Q: How does a binder grip a patch where greasy side chains lie among charged ones and exposed backbone? It has to cover the nonpolar surface without leaving polar groups stripped of water and unpaired.

A: That is the problem at this site on an archaeal polymerase nucleotidyl transferase domain-containing protein. The structures and binding outcomes discussed here are all computed predictions, with no experimental measurement behind them.

Q: The target sequence is: MSSAEFLVKEARRRAEVFRNLRHYLERLADVIARLDPSAEVYLFGSVAENRHLLSSDIDILVVSEKKPGEVLAELWRKGFGDPFEVHVVAADALEDYRRRTTLVKINQPAEGK

The starting binder, a 125-residue nanobody, is: QVQLVESGGGLVQAGGSLRLSCAASGSISSLKIVGWYRQAPGKQRELVAAIFSDGHIFYADSVKGRFTISRGNAKNTVYLQMNSLSVEDTAVYYCAAVLRYSLGFLSSPSGADYWGQGTQVTVSS

Computed backbone of the complex, before any changes:
């Protein structure tokens, strides 16, 4: 794939995701809930602050005690690569994120959705 | 302050094998993911394989079953064993590493924190 073809495909993918953002965030939260019902999922960065551009990443923080590789591999397999930027941390790292950025919780209670 | 140095590239006939090495130095205990990208002329860098510090391993579909990523006993070296090579595998192979468990590394070259200089692999027919 040429560099120009890659940029066009990347732009189309990003536009699709941003146009349907609520749907993708709900799907992402559902994938995480199946892996770890107690996990917390947050949106942060420019998207959470409603100042993003089409070129922005969709920054997601997953707070889970599951092995990070397991979580990331499953999300990648389910199509949550670019433009998503997913970080996996344990609970003890959450407060550092709260100090530095706005966190918007996007996952539903385990039993309610 | 991590440095990555690739080695093991070269010229090989189709059907042959090569083993690439990525030696890491510096603050290597902080690396969460180490992996391989490749770039053929006129093409974008593409993920080949990755190994997570928690032991999880990831392969691109195009190399699954033919390539094996592993970590050396000293844990400062990551290997890519490439078997059943074809002309389509001709590329510069780059070692890359990330300081955090993030999906960006698997999706895009921009997700890597550190890159090696690259090693050329050329497969002749």
């Amino acid at each position: 794939m040429s560099s120009a073809e890659f940029l066009v495909k990347e732009a189309r993918r990003r536009a699709e995701v941003f146009r349907n953002l609520r749907h993708y965030l709900e799907r992402l939260a559902d994938v995480i809930a199946r892996l770890d019902p107690s996990a917390e999922v947050y949106l942060f960065g420019s998207v959470a602050e409603n100042r993003h551009l089409l070129s922005s990443d969709i920054d997601i923080l997953v707070v889970s005690e599951k092995k990070p590789g397991e979580v990331l591999a499953e999300l990648w397999r389910k199509g949550f690569g670019d433009p998503f930027e997913v970080h996996v941390v344990a609970a003890d790292a959450l407060e550092d994120y709260r100090r530095r950025t706005t966190l918007v919780k996007i996952n539903q209670p385990a039993e309610g959705k | 302050q991590v440095q990555l140095v690739e080695s093991g590239g070269g010229l090989v006939q189709a059907g042959g094998s090569l083993r690439l090495s990525c030696a890491a130095s510096g603050s290597i205990s902080s690396l969460k993911i180490v992996g391989w990208y490749r770039q053929a002329p006129g093409k974008q860098r593409e993920l080949v394989a990755a190994i997570f510090s928690d032991g999880h391993i990831f392969y691109a579909d195009s190399v699954k079953g033919r390539f094996t990523i592993s970590r050396g006993n000293a844990k400062n070296t990551v290997y890519l064993q490439m078997n059943s090579l074809s002309v389509e595998d001709t590329a510069v192979y780059y070692c890359a590493a990330v300081l955090r468990y993030s999906l960006g590394f698997l999706s895009s070259p921009s997700g890597a924190d550190y890159w090696g200089q690259g090693t050329q692999v050329t497969v002749s027919s």

How are variants compared?

A: Each step makes substitutions in the baseline, the best binder so far, and is judged against it. Numbering runs sequentially along each chain, without an antibody scheme.

Q: Suppose I claim that the F52Y/L106Y variant binds better than the baseline. Agree or disagree?

A: Disagree; it is predicted to bind worse. Binder F52, in CDR2, rests against target G69 and L72, while L106, in CDR3, lies against target W76 and hydrogen bonds to it through its own backbone. The variant cannot be placed reliably. Either tyrosine might crowd this target helix, and neither is kept.

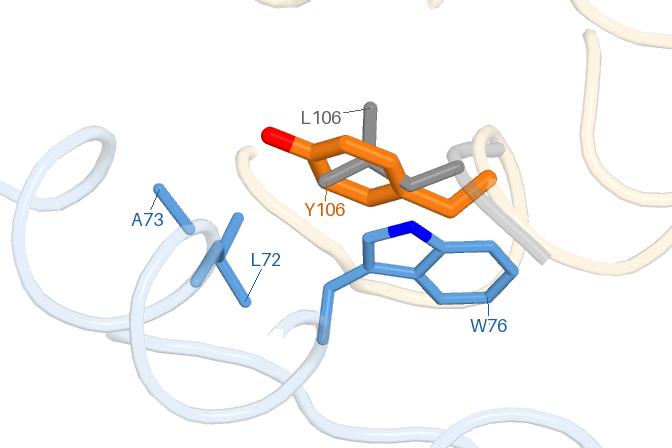
L106Y is shown with the old side chain in gray, the new one in orange, and target L72, A73 and W76 in blue. Only one of the repeated predictions is pictured each time, with dashes for its possible hydrogen bonds; a bond that most other predictions lack is treated as absent in the text.

Q: Is binding worse or better with F58W/R100K?

A: Neither; predicted binding is about unchanged, so the baseline stays. Tryptophan at CDR2 position 58 meets target W76 as phenylalanine does, while lysine at CDR3 position 100 loses arginine's contact with target H87. Binder D54 and L106 pick up target P68 and L72 respectively, so gains and losses may cancel.

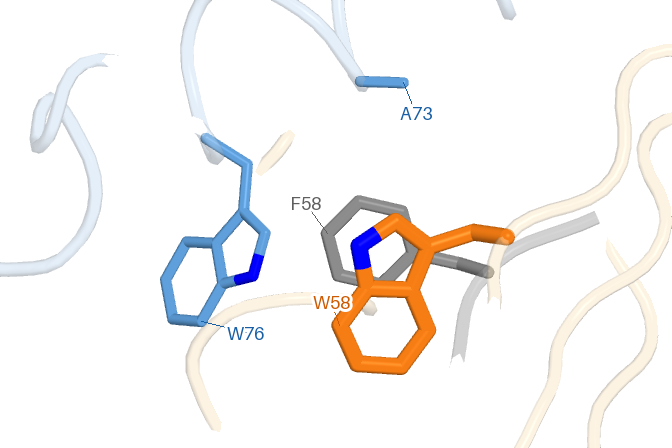
F58W is shown beside target A73 and W76.

Q: Does S102G strengthen the binder's hold?

A: No, modelled binding gets weaker. Binder S102 only grazes target L72, E85, V86 and H87, and the variant has no dependable bound structure, so contacts explain little. Glycine may make CDR3 too flexible.

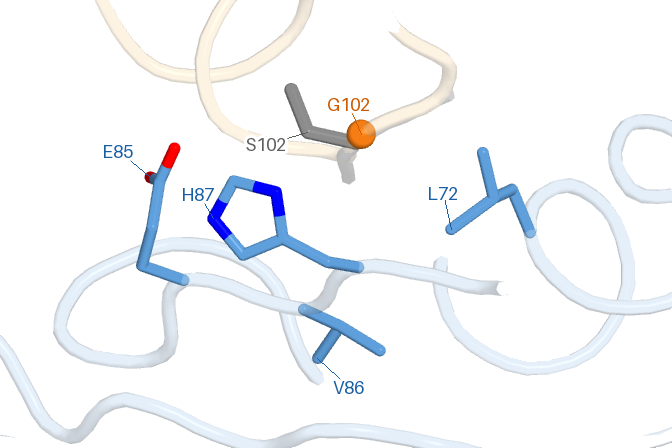
S102G is shown near target L72, E85, V86 and H87.

Q: How would you rate L103Y/G104S: helps, hurts, or neutral?

A: It hurts in the prediction. Binder L103, in CDR3, nestles among target L72, W76, F80, G81 and V86 and pairs with the backbone of V86. The backbone of binder G104 hydrogen bonds to target E85. The variant's placement is uncertain, perhaps because this snug stretch lacks room for one or both larger side chains.

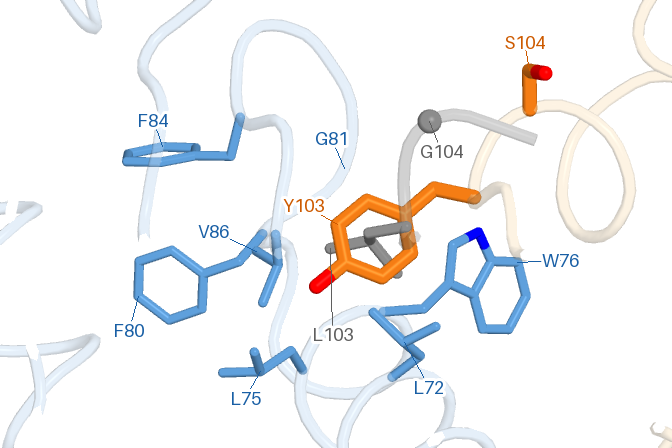
L103Y/G104S is shown with target residues including L72, W76, F80 and V86.

Q: What would you expect from Y101V?

A: Expect much weaker binding. Binder Y101 leans on target P68 and makes a backbone hydrogen bond with target V88. With valine, no convincing complex emerges. A short, branched side chain may fail to reach the proline or may reshape CDR3.

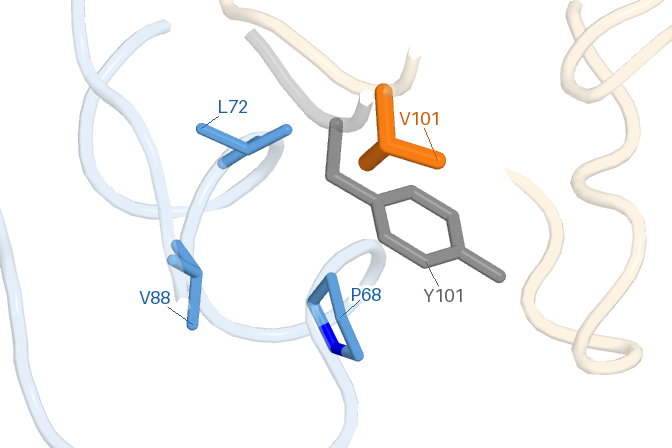
Y101V is shown with target P68, L72 and V88.

Q: My claim is that S107Y beats the baseline. Do you agree?

A: Yes, it is predicted to bind better, and it becomes the baseline. Serine at this CDR3 position hydrogen bonds to the backbone of target D82. Tyrosine instead spreads over target W76, G81 and D82 and bonds to the backbone of F84. The wider coverage plausibly explains the gain.

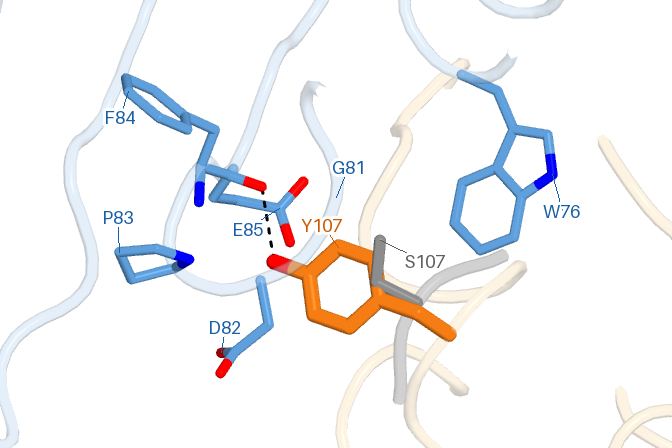
S107Y is shown with target W76 and the stretch from G81 to E85.

Q: Is binding worse or better with G104I/Y107F?

A: Far worse, by prediction, with no trustworthy bound arrangement. Phenylalanine lacks the hydroxyl that binder Y107 can offer the backbone of target F84. Isoleucine adds bulk where binder G104 brings its backbone up to target E85. Either could be responsible.

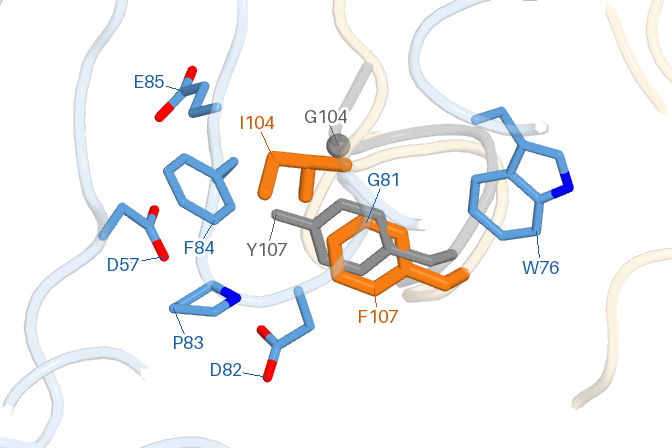
G104I/Y107F is shown with target residues including W76, D82, F84 and E85.

Q: Does F58A/Y107S tighten the hold on the target?

A: Yes, predicted binding strengthens, and this is the new baseline. Binder F58 touches target L72 and A73 in the outgoing baseline, whereas A58 meets W76. The restored S107 touches target G81 and bonds to the D82 backbone again. Binder framework residue L47 now reaches target W76, and binder R100 forms a salt bridge with target E85, although binder Y101, S102 and L103 lose hydrogen bonds.

Only F58A now separates this design from the start, so it accounts for the gain over that sequence. The smaller side chain may let the binder settle differently around target W76. Whether serine or tyrosine is the better partner for it remains open.

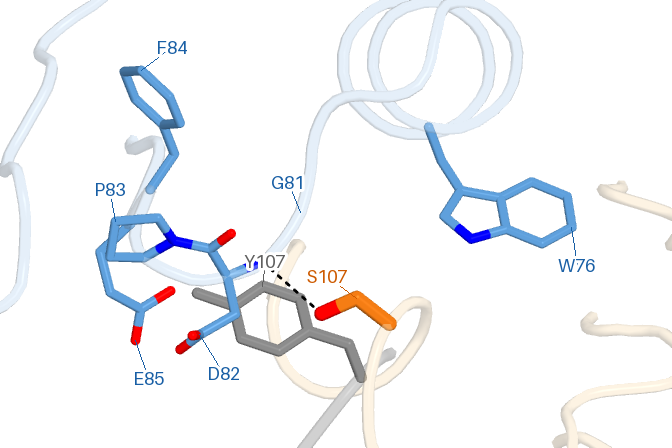
Y107S is shown with target W76 and residues G81 through E85.

Q: Does D54I/S108Y help, hurt, or make no difference?

A: It hurts predicted binding badly, leaving the complex ill defined. Binder D54, in CDR2, sits against target K67 and hydrogen bonds to the G69 backbone, a polar role that isoleucine's side chain cannot fill. Binder S108, in CDR3, has no lasting contact, but a bulky tyrosine there could also contribute.

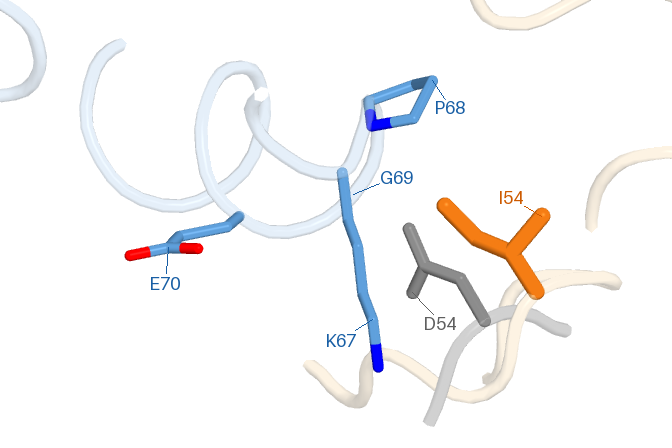
D54I is shown with target K67, P68, G69 and E70.

Q: What should I expect with R100Y/L106I?

A: Much weaker binding is likely. Tyrosine cannot replace the salt bridge from binder R100 to target E85, and isoleucine branches closer to the backbone that binder L106 uses to bond with target W76. The variant has no reliable placement, and the two effects cannot be separated.

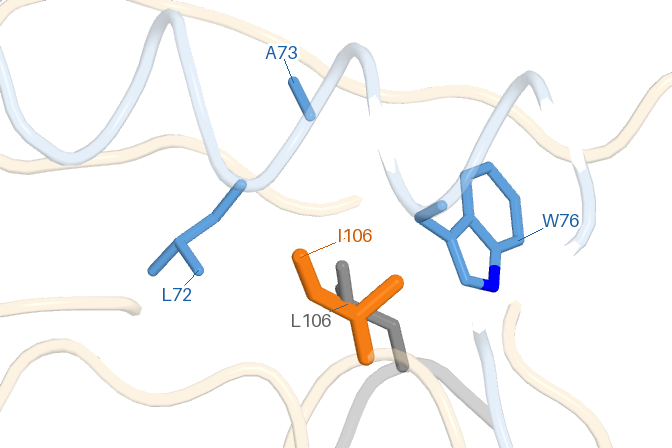
L106I is shown beside target L72, A73 and W76.

Q: Say I call Y101F/S107R a better binder than the baseline. Agree or disagree?

A: Disagree; it is computed to bind far worse. Binder F101 keeps tyrosine's contact with target P68 and adds L72. Binder R107 lies along target W76 and G81, but loses serine's bond to the D82 backbone and brings its positive charge near target R13. Repulsion is a plausible cause, though the missing hydroxyl at binder position 101 may matter too.

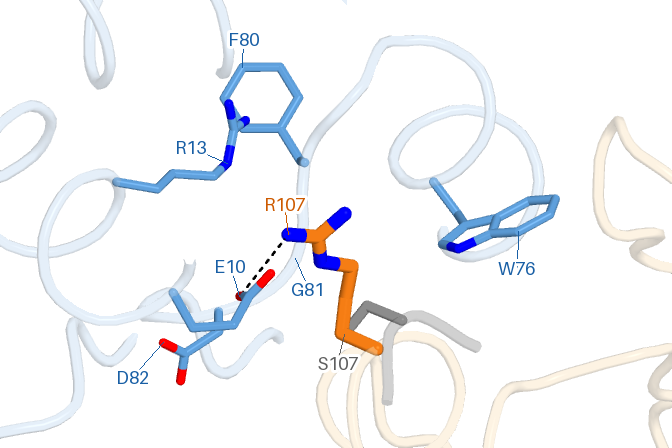
S107R is shown with target residues including R13, W76, G81 and D82.

Q: And is binding worse or better with L106I/S107R?

A: Far worse in the prediction. Binder I106 still touches target W76 but loses the hydrogen bond, and R107 bonds to the backbone of target G79 in place of D82. New contacts, including a salt bridge from binder R100 to target D57, do not compensate. The charge conflict with target R13 is absent here, so a shifted CDR3 may be the broader trouble.

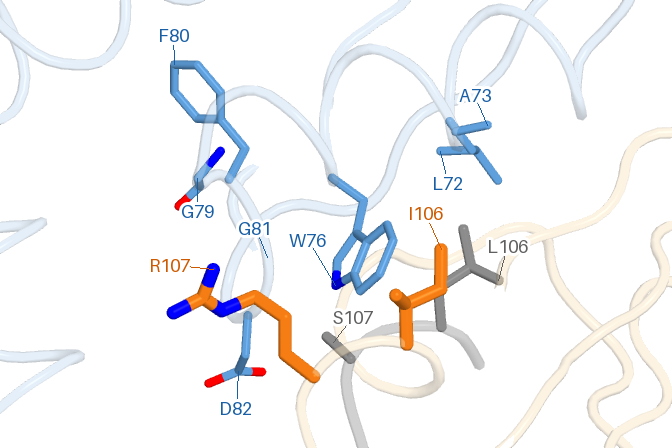
L106I/S107R is shown with target residues including L72, W76, G79 and D82.

Q: Does L103N strengthen the grip?

A: No, modelled binding gets much weaker. Leucine fits against target W76, F80 and G81. Asparagine instead touches target V86 and hydrogen bonds to the backbones of F80, F84 and V86. Those bonds probably fail to repay the cost of taking an amide out of water and giving up leucine's nonpolar contact.

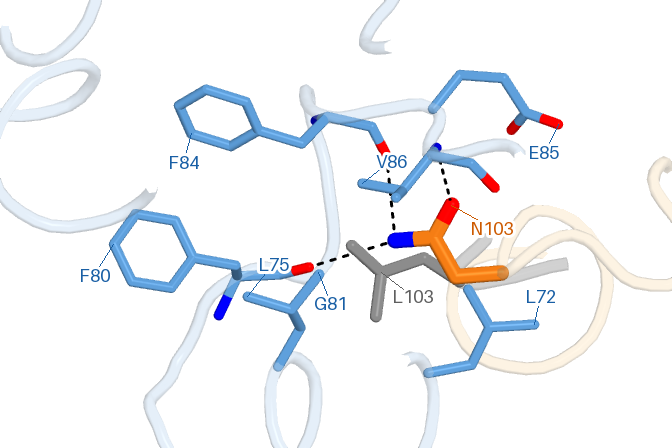
L103N is shown among target residues including L75, F80, F84 and V86.

Q: Rate D54Q: helpful, harmful, or neutral?

A: Very harmful to predicted binding. Glutamine only brushes target K67 and P68, and aspartate's hydrogen bond to the target G69 backbone is gone. A short, negative side chain probably suits this spot, where a helix begins beside a lysine and exposes backbone NH groups.

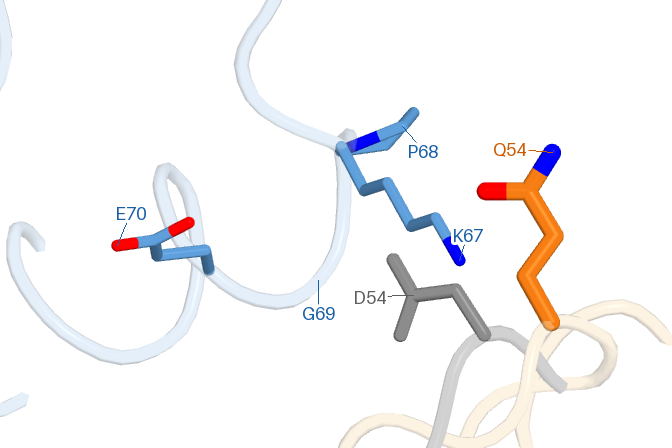
D54Q is shown with target K67 through E70.

Q: What would you expect if H56T/I57L were applied?

A: Expect stronger binding; both CDR2 substitutions join the baseline. Histidine lies against target K67, G69 and E70, while threonine keeps the G69 contact and hydrogen bonds to the E70 backbone. Binder D54 also gains a bond from its backbone to target K67. Binder position 57 goes from skimming target A73 to no persistent contact. The new bonds suggest a closer fit, but neither substitution is tried alone.

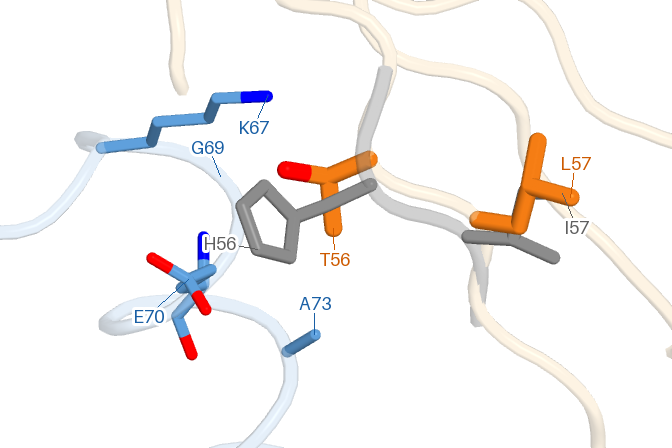
H56T/I57L is shown with target K67, G69, E70 and A73.

Q: I claim I28T improves on the baseline. Agree or disagree?

A: Disagree; it is predicted to be about equal and is not kept. Neither residue at this CDR1 position engages the target steadily. In the framework, binder G42 loses a backbone bond to target M1 and binder Q44 loses contact with target F6, apparently at little cost.

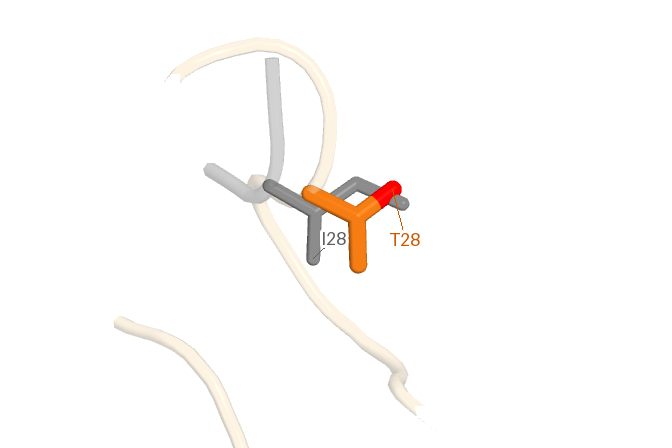
I28T is shown with no target residue close enough to draw.

Q: Is binding worse or better with I28T/D113E?

A: Neither; the prediction is roughly level. Binder position 113, in CDR3, makes no regular target contact before or after, just like position 28. The bond between binder G42 and target M1 again disappears, which suggests it matters little.

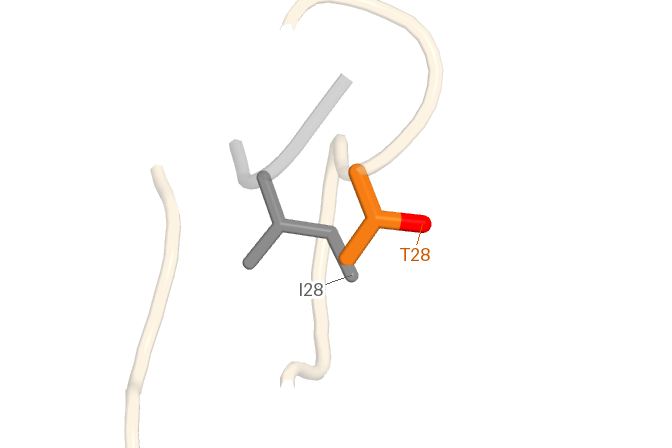
I28T is shown without any target residue in drawing range.

Q: Does D54E/R100L strengthen binding?

A: No, it is predicted to weaken. Glutamate keeps the contact with target K67 and the bond to G69, but the backbone bond to K67 goes, as does the bond from binder T56 to target E70. Leucine gives up arginine's salt bridge to target E85. Either the longer acid or the lost charge pair could be to blame.

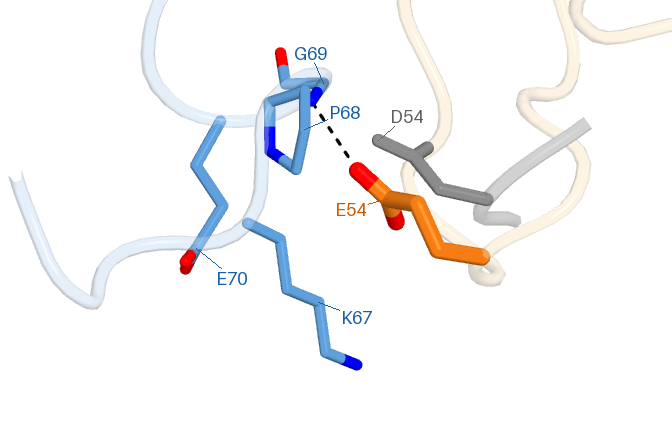
D54E is shown beside target K67, P68, G69 and E70.

Q: How does S110A rate: helps, hurts, or neutral?

A: Neutral, as modelled, so the baseline stands. Neither serine nor alanine at this CDR3 position holds a target contact, and an added touch between binder T56 and target E70 brings no clear benefit.

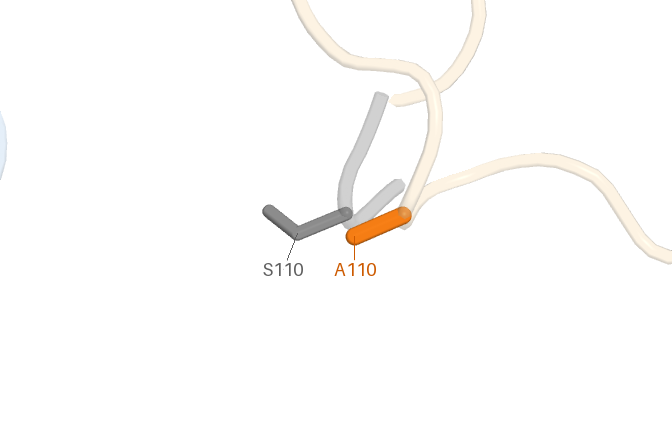
S110A is shown with no target residue near enough to include.

Q: Which design is best overall?

A: The one carrying H56T/I57L/F58A, which has a confidently modelled interface and is predicted to bind far better than the start. Its sequence is: QVQLVESGGGLVQAGGSLRLSCAASGSISSLKIVGWYRQAPGKQRELVAAIFSDGTLAYADSVKGRFTISRGNAKNTVYLQMNSLSVEDTAVYYCAAVLRYSLGFLSSPSGADYWGQGTQVTVSS

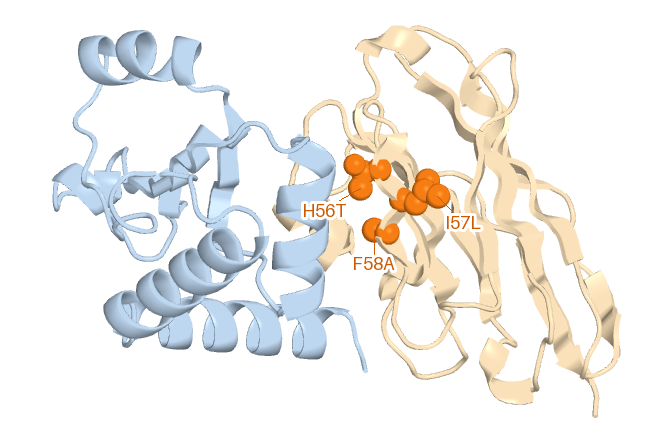
The whole final complex is shown with the target in pale blue, the binder in pale orange, and side chains that differ from the start as orange spheres.

Q: So what does this target want from a binder?

A: The predictions favor nonpolar cover around target L72 and W76, supplied by binder L47, F52, A58, L103 and L106. At binder position 58, small alanine does better than phenylalanine. At 103, leucine does far better than asparagine, despite the hydrogen bonds the amide offers.

Around that core, they favor short polar side chains at the start of the target helix, namely binder D54 and T56, the latter tried only together with L57. They also favor keeping binder Y101 against target P68, serine at binder position 102, and probably the salt bridge from binder R100 to target E85. Binder positions 28, 110 and 113 tolerate the modest substitutions tried.

The clearest things to avoid, by these predictions, are D54Q, Y101V, S102G and L103N, each unfavorable alone. Larger residues at binder position 104, replacements for L106 and arginine at 107 also look unfavorable, though that evidence comes only from paired substitutions.